# Substituting residues in a nanobody against a MerR-type HTH protein

The target was an HTH merR-type domain-containing protein from Cyanophyceae, possibly a single domain of it.

Target sequence: MAPQVIQANGHTLQELAWRLSTVRRKRVPIRTLRWWIEQLHMEPNEYGLYDDSDLALLISLVLFLKRCRSVAKFKTLLLQELETHAP

Starting nanobody (VHH): EVQLAESGGGLVEPGGSLRLSCAASGRKGIIILEGWGRQAPGKQRELVATINFNDDTYYVDSVKGRFTISRDNAKNTVYLQMNSLKPEDTAVYYCNAFQLYRDFSYKFSWGQGTQVTVSS

Here is the predicted structure of the unmutated complex.
Amino acid sequence: MAPQVIQANGHTLQELAWRLSTVRRKRVPIRTLRWWIEQLHMEPNEYGLYDDSDLALLISLVLFLKRCRSVAKFKTLLLQELETHAP
Amino acid sequence: EVQLAESGGGLVEPGGSLRLSCAASGRKGIIILEGWGRQAPGKQRELVATINFNDDTYYVDSVKGRFTISRDNAKNTVYLQMNSLKPEDTAVYYCNAFQLYRDFSYKFSWGQGTQVTVSS
């Protein structure tokens, strides 16, 4: 219902990489970003764009990877957090 | 839906300190990333500080060493301790949270904002 211009405000892969590079303080190659997206089962909208929630999940991953370079472990800890603290 | 309530803003002189709080209620998932953004008059909103579920943090360069983000999970509250305040820190500060649900869907939420004014 809400006629929010929902998909017009998404991010391209290049925009994601640029924003994530800023948070990472190191370049995020497009190849790496695509692999992260695949591992997190993220899908773009019909215009090929990712929304702010997708960006937030990637930021959480990037911060985690600074201390532990394992996407698999990130996913494991995320699932444990859901099990333990989600209602 | 989660409701985010900011508090702790106000008027302070340069060099002063403020502590912002953001209390979350009505949470139905886990918060995987939360933090603070700010928007000064006539400027775009910028990220200030963020913390993920694993306590990994990020600060924009202009506040590094002066601001500290922290979280009290027992109170469902995130804090921004703001020291050595400068007039350029004047802005409306918004807290935010990204929730993940058991079905792996996500929800982004903003608070209403709290005004911080740094002026002699």
């Amino acid at each position: 219902m809400a006629p929010q211009v929902i998909q017009a405000n998404g991010h391209t892969l290049q925009e994601l990489a640029w924003r994530l590079s800023t948070v990472r303080r190191k370049r995020v190659p497009i190849r790496t970003l695509r692999w992260w997206i695949e591992q997190l089962h993220m899908e773009p909208n019909e215009y090929g764009l990712y929304d702010d929630s997708d960006l937030a999940l990637l930021i959480s991953l990037v911060l985690f990877l600074k201390r532990c370079r394992s996407v698999a472990k990130f996913k494991t800890l995320l699932l444990q957090e859901l099990e333990t603290h989600a209602p | 839906e989660v409701q985010l309530a900011e508090s702790g803003g106000g008027l302070v002189e340069p060099g002063g300190s403020l502590r912002l709080s953001c209390a979350a209620s009505g949470r139905k998932g886990i918060i995987i990333l939360e933090g603070w953004g700010r928007q000064a008059p006539g400027k775009q909103r910028e990220l200030v500080a963020t913390i993920n579920f694993n306590d990994d943090t990020y600060y924009v360069d202009s506040v590094k060493g002066r601001f500290t983000i922290s979280r009290d999970n027992a109170k469902n509250t995130v804090y921004l301790q703001m020291n050595s305040l400068k007039p350029e820190d004047t802005a409306v500060y918004y807290c935010n949270a990204f929730q993940l649900y058991r079905d792996f869907s996500y929800k982004f939420s903003w608070g209403q904002g709290t005004q911080v004014t740094v002026s002699s």

The site was mostly helical and rich in leucine. The binder's CDR1 lay against target Ala56 to Ser60 and Leu78 to Ala86, CDR2 reached target Val23, Phe64, Arg67 and Phe74, and CDR3 covered target Ser53 and Leu82. Numbering runs sequentially along each chain and follows no antibody scheme.

All structures, and all verdicts on whether binding rose, fell or held, were computed rather than measured. Each step altered the best design so far, called the incumbent.

## Step 1: L33N/F53W

Binder Leu33 touched target Ala56, Ile59 and Ser60, while binder Phe53 rested on target Phe74, Leu77 and Leu78. Benchmarked against the incumbent, the variant ranked lower for predicted binding.

The new Asn33 hydrogen-bonded to target Ala56 and Ser60, and Trp53 traded target Leu77 for Glu81. The binder shifted and lost backbone-mediated hydrogen bonds to target Ser60 and Arg67, which may have outweighed the gains.

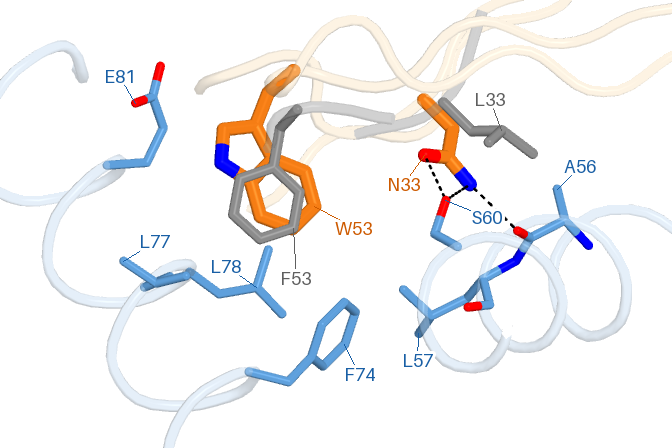
L33N/F53W, with old side chains in gray, new ones in orange, and target residues including Ala56, Ser60 and Phe74 in blue. Here and below, any dashes link polar atoms that lie close in one sampled model; the description keeps to bonds found in a majority of the models.

## Step 2: T57S/Y58R

In CDR2, Thr57 grazed target Leu63, and Tyr58 lay against target Val23 and Leu63. The result was likely a far poorer binder than the incumbent.

No reliable pose emerged. Arginine may have suited this nonpolar patch badly, particularly with target Arg25 nearby.

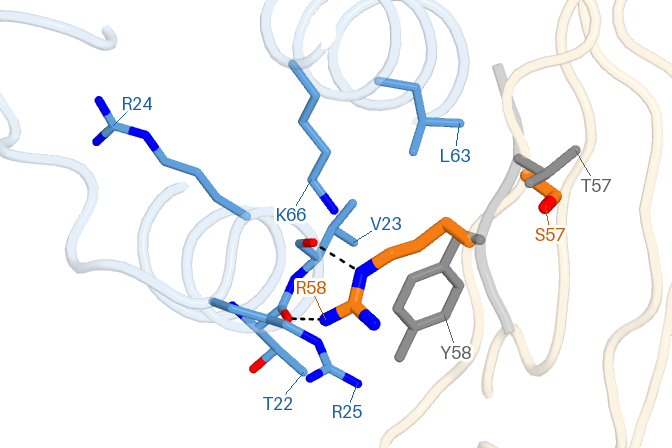
T57S/Y58R near target Val23, Arg25 and Leu63.

## Step 3: N52R/L100V

Binder Asn52 hydrogen-bonded to the backbone of target Ser60, and binder Leu100 contacted target Leu78 and Leu82. Modelling placed the pair far below the incumbent.

The complex could not be modelled with confidence. A long, charged arginine perhaps failed to fit where asparagine had sat.

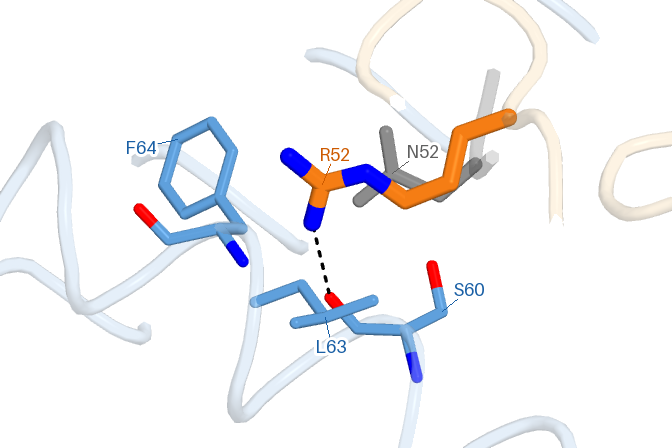
N52R near target Ser60, Leu63 and Phe64.

## Step 4: L33V/L100P

These two binder leucines met target Ala56, Ile59 and Ser60 from CDR1, and target Leu78 and Leu82 from CDR3. With both replaced, the nanobody was expected to bind worse, so the starting design remained the incumbent.

Val33 kept only target Ala56, Pro100 kept only target Leu78, and the pose moved. The same hydrogen bonds disappeared as in step 1, suggesting a shared cost.

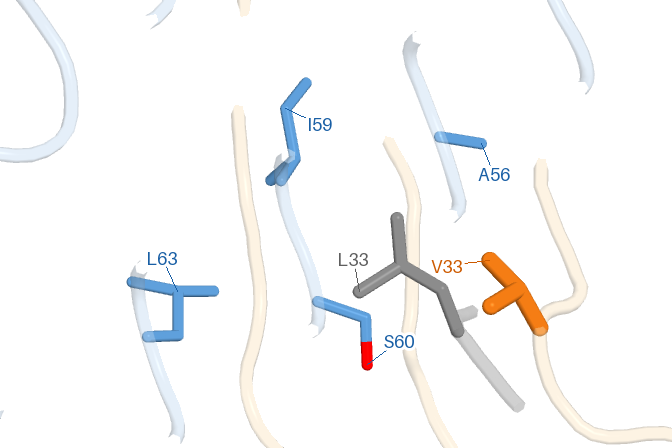
L33V beside target Ala56, Ile59 and Ser60.

## Step 5: N54L/K107R

Asn54 in CDR2 touched target Phe64, and its backbone hydrogen-bonded to target Arg67. Lys107 in CDR3 scarcely reached target Ser53. The variant ranked far higher for predicted binding and became the incumbent.

Binder Leu54 gave up the hydrogen bond but spanned target Phe64 and Leu77, while Arg107 made no lasting contact. The pose shifted, bringing framework Leu47 onto target Ala56 and binder Tyr58 onto target Ile59, although binder Leu33 lost some packing. Matching leucine to a hydrophobic surface was the likelier benefit, but neither substitution was tested alone.

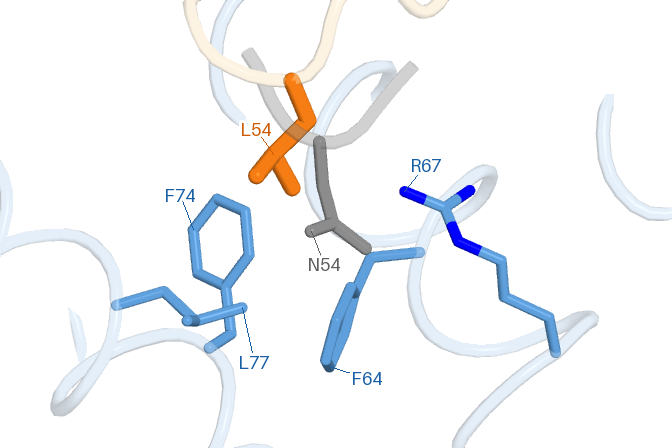
N54L among target Phe64, Arg67, Phe74 and Leu77.

## Step 6: D56E/Y58W

Binder Asp56 touched target Leu63 and formed a salt bridge with target Arg67. Binder Tyr58 covered target Val23 and Ile59. The variant was likely on par with the incumbent and was not kept.

Both replacements preserved those contacts, suggesting that an acid and an aromatic ring mattered more than their exact sizes.

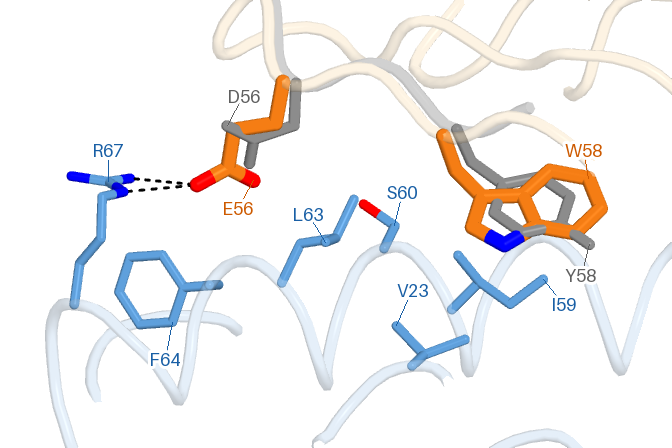
D56E/Y58W with target Val23, Ile59, Leu63 and Arg67.

## Step 7: I30V/Y101F

Ile30 in CDR1 nestled against target Glu81, Leu82, His85 and Ala86, whereas Tyr101 in CDR3 only brushed target Leu82. Computation placed this pair above the incumbent, and both substitutions were carried forward.

Each new residue touched the same partners as before, so the contacts did not explain the gain.

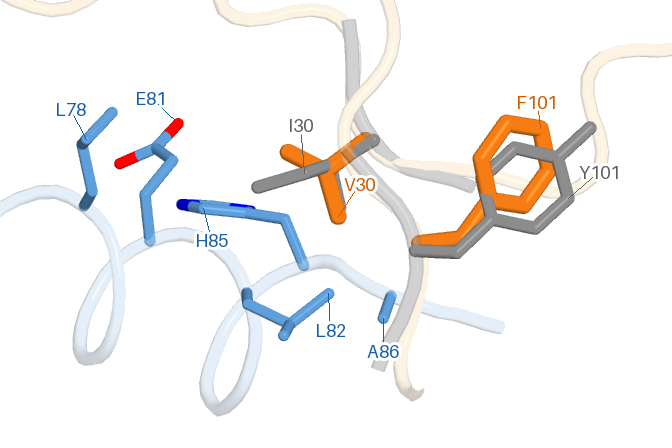
I30V/Y101F near target Glu81, Leu82, His85 and Ala86.

## Step 8: L33A/F98L

By now binder Leu33 touched only target Ala56, and binder Phe98 lay on target Ser53 and Leu57. The altered nanobody was predicted to bind about equally well, and the incumbent stayed.

Ala33 had no stable contact, but Leu98 added target Ala56, and binder Asp61 formed a salt bridge with target Arg25. Gains and losses may have cancelled.

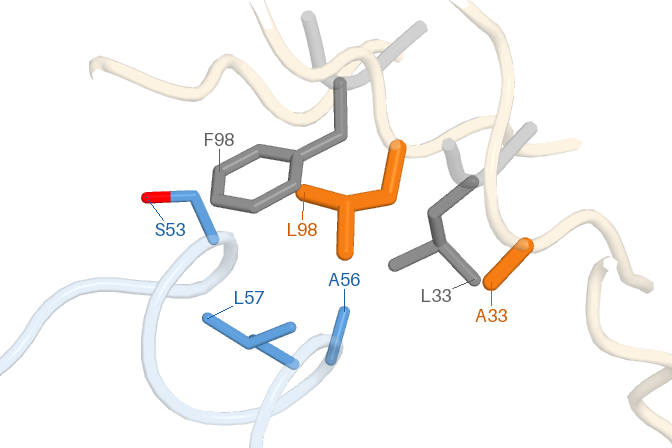
L33A/F98L with target Ser53, Ala56 and Leu57.

## Step 9: K28D/Y106F

Binder Lys28 skimmed target Pro87. Binder Tyr106 contacted target Leu40 and Leu57 and hydrogen-bonded to the Leu40 backbone. In predicted binding, the variant ranked about equally with the incumbent and was set aside.

Asp28 remained peripheral. Phe106 retained only target Leu57, while binder Phe104 gained target Lys75 and Leu78, possibly compensating for the lost hydrogen bond.

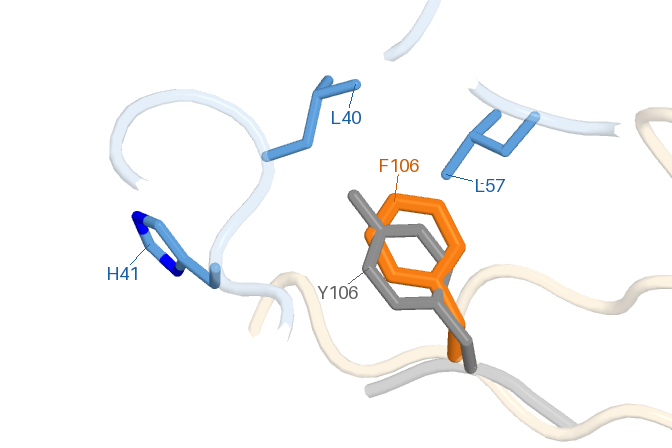
Y106F beside target Leu40, His41 and Leu57.

## Step 10: L54M/F104D

Binder Leu54 spanned target Phe64 and Leu77, and binder Phe104 met target His41 and Leu79. The result was likely as good a binder as the incumbent, which held its place.

Met54 lay against target Phe64 and Phe74, plausibly serving the same hydrophobic role as leucine. Asp104 found no consistent partner, so the ring there seemed dispensable.

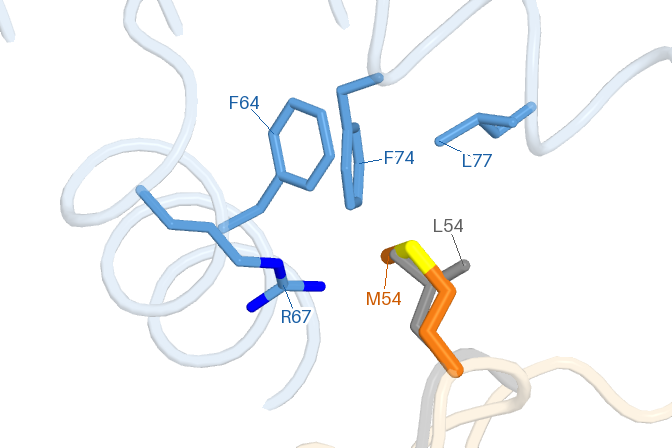
L54M among target Phe64, Phe74 and Leu77.

## Step 11: L54K/Y58P

Both CDR2 residues covered nonpolar surface, Leu54 on target Phe64 and Leu77, and Tyr58 on target Val23 and Ile59. Modelling put the variant far below the incumbent.

Lys54 merely grazed target Arg67, a like charge, and Pro58 exchanged target Val23 for Leu63. Lost hydrophobic packing at either position could account for the drop.

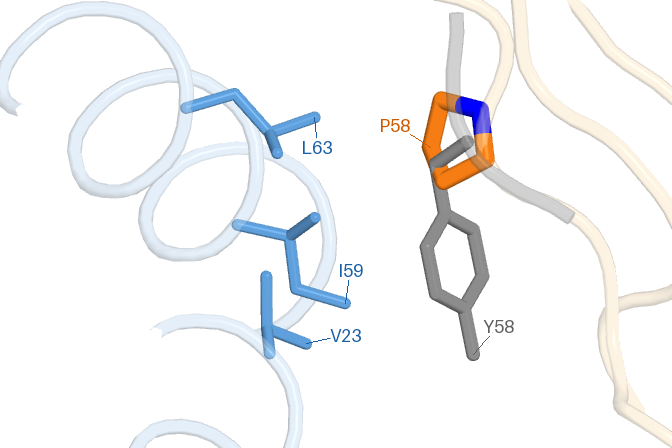
Y58P near target Val23, Ile59 and Leu63.

## Step 12: R102P/F108L

In CDR3, Arg102 lightly touched target Leu82, Ala86 and Pro87, and Phe108 rested on target Ser53. With these substitutions, the nanobody was expected to bind far worse.

Pro102 hardly reached target Pro87, Leu108 lost steady contact, and the pose changed. Proline restricts the backbone and may have reshaped the loop.

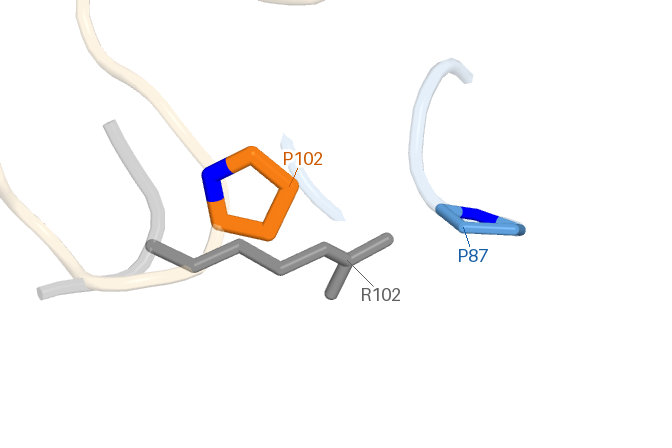
R102P near target Pro87, with the old binder overlaid on the new pose.

## Step 13: V30G/L100A

Binder Val30 contacted target Glu81, Leu82, His85 and Ala86, and binder Leu100 met target Leu78 and Leu82. The variant ranked about level for predicted binding and was not adopted.

Gly30 only brushed target Leu82, while Ala100 still leaned on it. A new salt bridge from binder Arg102 to target Glu83 may have offset the lost packing.

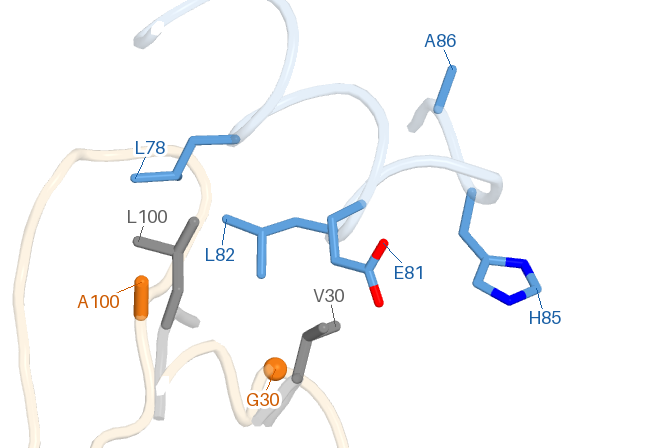
V30G/L100A with target Leu78, Glu81, Leu82 and His85.

## Step 14: V30K/F53Y

Binder Val30 sat by target Glu81 and its neighbours, while binder Phe53 covered target Phe74, Leu77, Leu78 and Glu81. This was likely a much poorer binder than the incumbent.

Lys30 formed a salt bridge with target Glu81 but lost His85 and Ala86. Tyr53 hydrogen-bonded to the backbone of target Leu78 but lost Phe74, and binder Leu54 left target Leu77. The polar bonds apparently did not repay the lost packing.

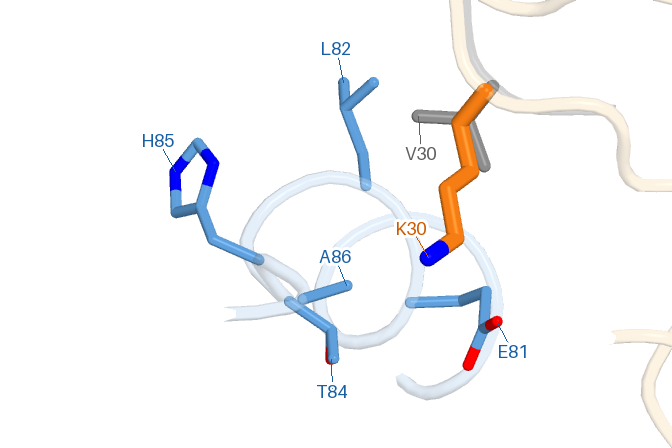
V30K beside target Glu81, Leu82 and His85.

## Step 15: F53K/R102W

Binder Phe53 occupied the patch around target Phe74, and binder Arg102 skirted the target's C-terminus. Computation placed the pair far below the incumbent.

Lys53 retained only target Glu81, while Trp102 settled against target Leu82 and Pro87. Removing the ring from the hydrophobic patch was a plausible cause, though losing the arginine may also have mattered.

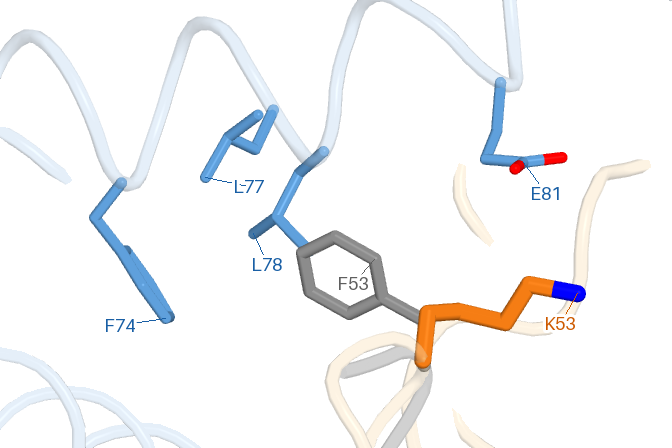
F53K among target Phe74, Leu77, Leu78 and Glu81.

## Step 16: G29Y/V30I

In CDR1, Gly29 just reached target Pro87, and Val30 touched target Glu81, Leu82, His85 and Ala86. With both changed, the nanobody was predicted to bind worse.

Tyr29 rested on target Pro87, but Ile30 kept only target Leu82 and His85. Isoleucine had reached Glu81 and Ala86 in earlier designs, so the adjacent tyrosine may have displaced it.

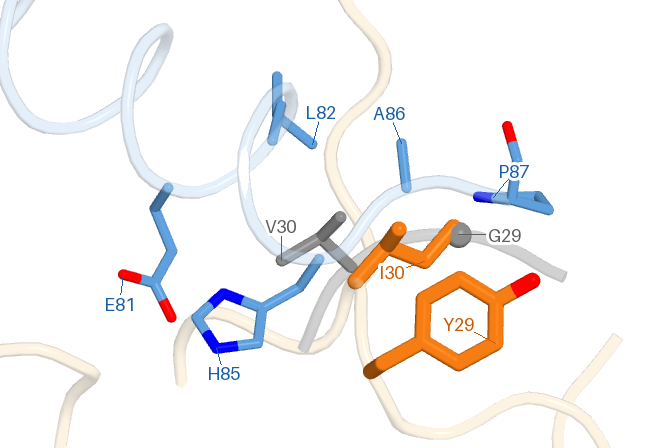
G29Y/V30I near target Leu82, His85 and Pro87.

## The resulting design: I30V/N54L/Y101F/K107R

The best design combined steps 5 and 7. It ranked far above the start for predicted binding, and its interface was modelled with confidence.

Final sequence: EVQLAESGGGLVEPGGSLRLSCAASGRKGVIILEGWGRQAPGKQRELVATINFLDDTYYVDSVKGRFTISRDNAKNTVYLQMNSLKPEDTAVYYCNAFQLFRDFSYRFSWGQGTQVTVSS

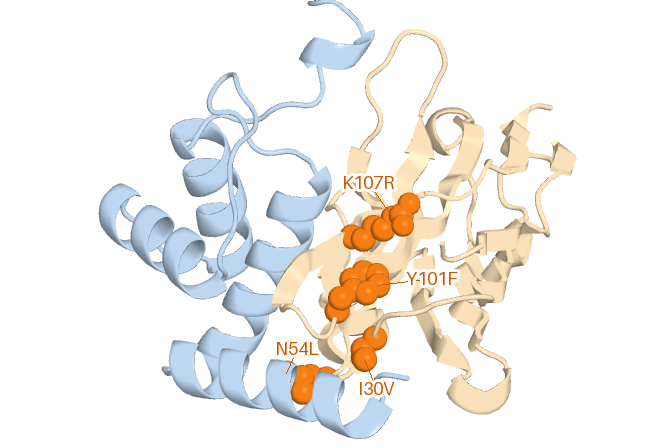
The final complex, with the target in pale blue, the binder in pale orange and the substituted side chains as orange spheres.

## What this target wants from a binder

The predictions favored a largely hydrophobic interface built around CDR2: phenylalanine at binder position 53 against target Phe74, Leu77 and Leu78, leucine or methionine at 54 against target Phe64, and tyrosine or tryptophan at 58 over target Val23 and Ile59. Favored designs also kept binder Asn52 at target Ser60 and an acid at binder position 56 facing target Arg67. Binder Val30 and Phe101 were favored as a pair, while positions 30, 33, 98, 100, 104 and 106 each tolerated a smaller side chain in some combination.

The predictions argued against positive charge at binder positions 30, 52, 53, 54 and 58, proline at 58, 100 and 102, and larger aromatics at 53. Because substitutions always came in pairs, each of these assignments remains an inference. More broadly, the models favored keeping CDR2's nonpolar packing over exchanging it for new polar bonds.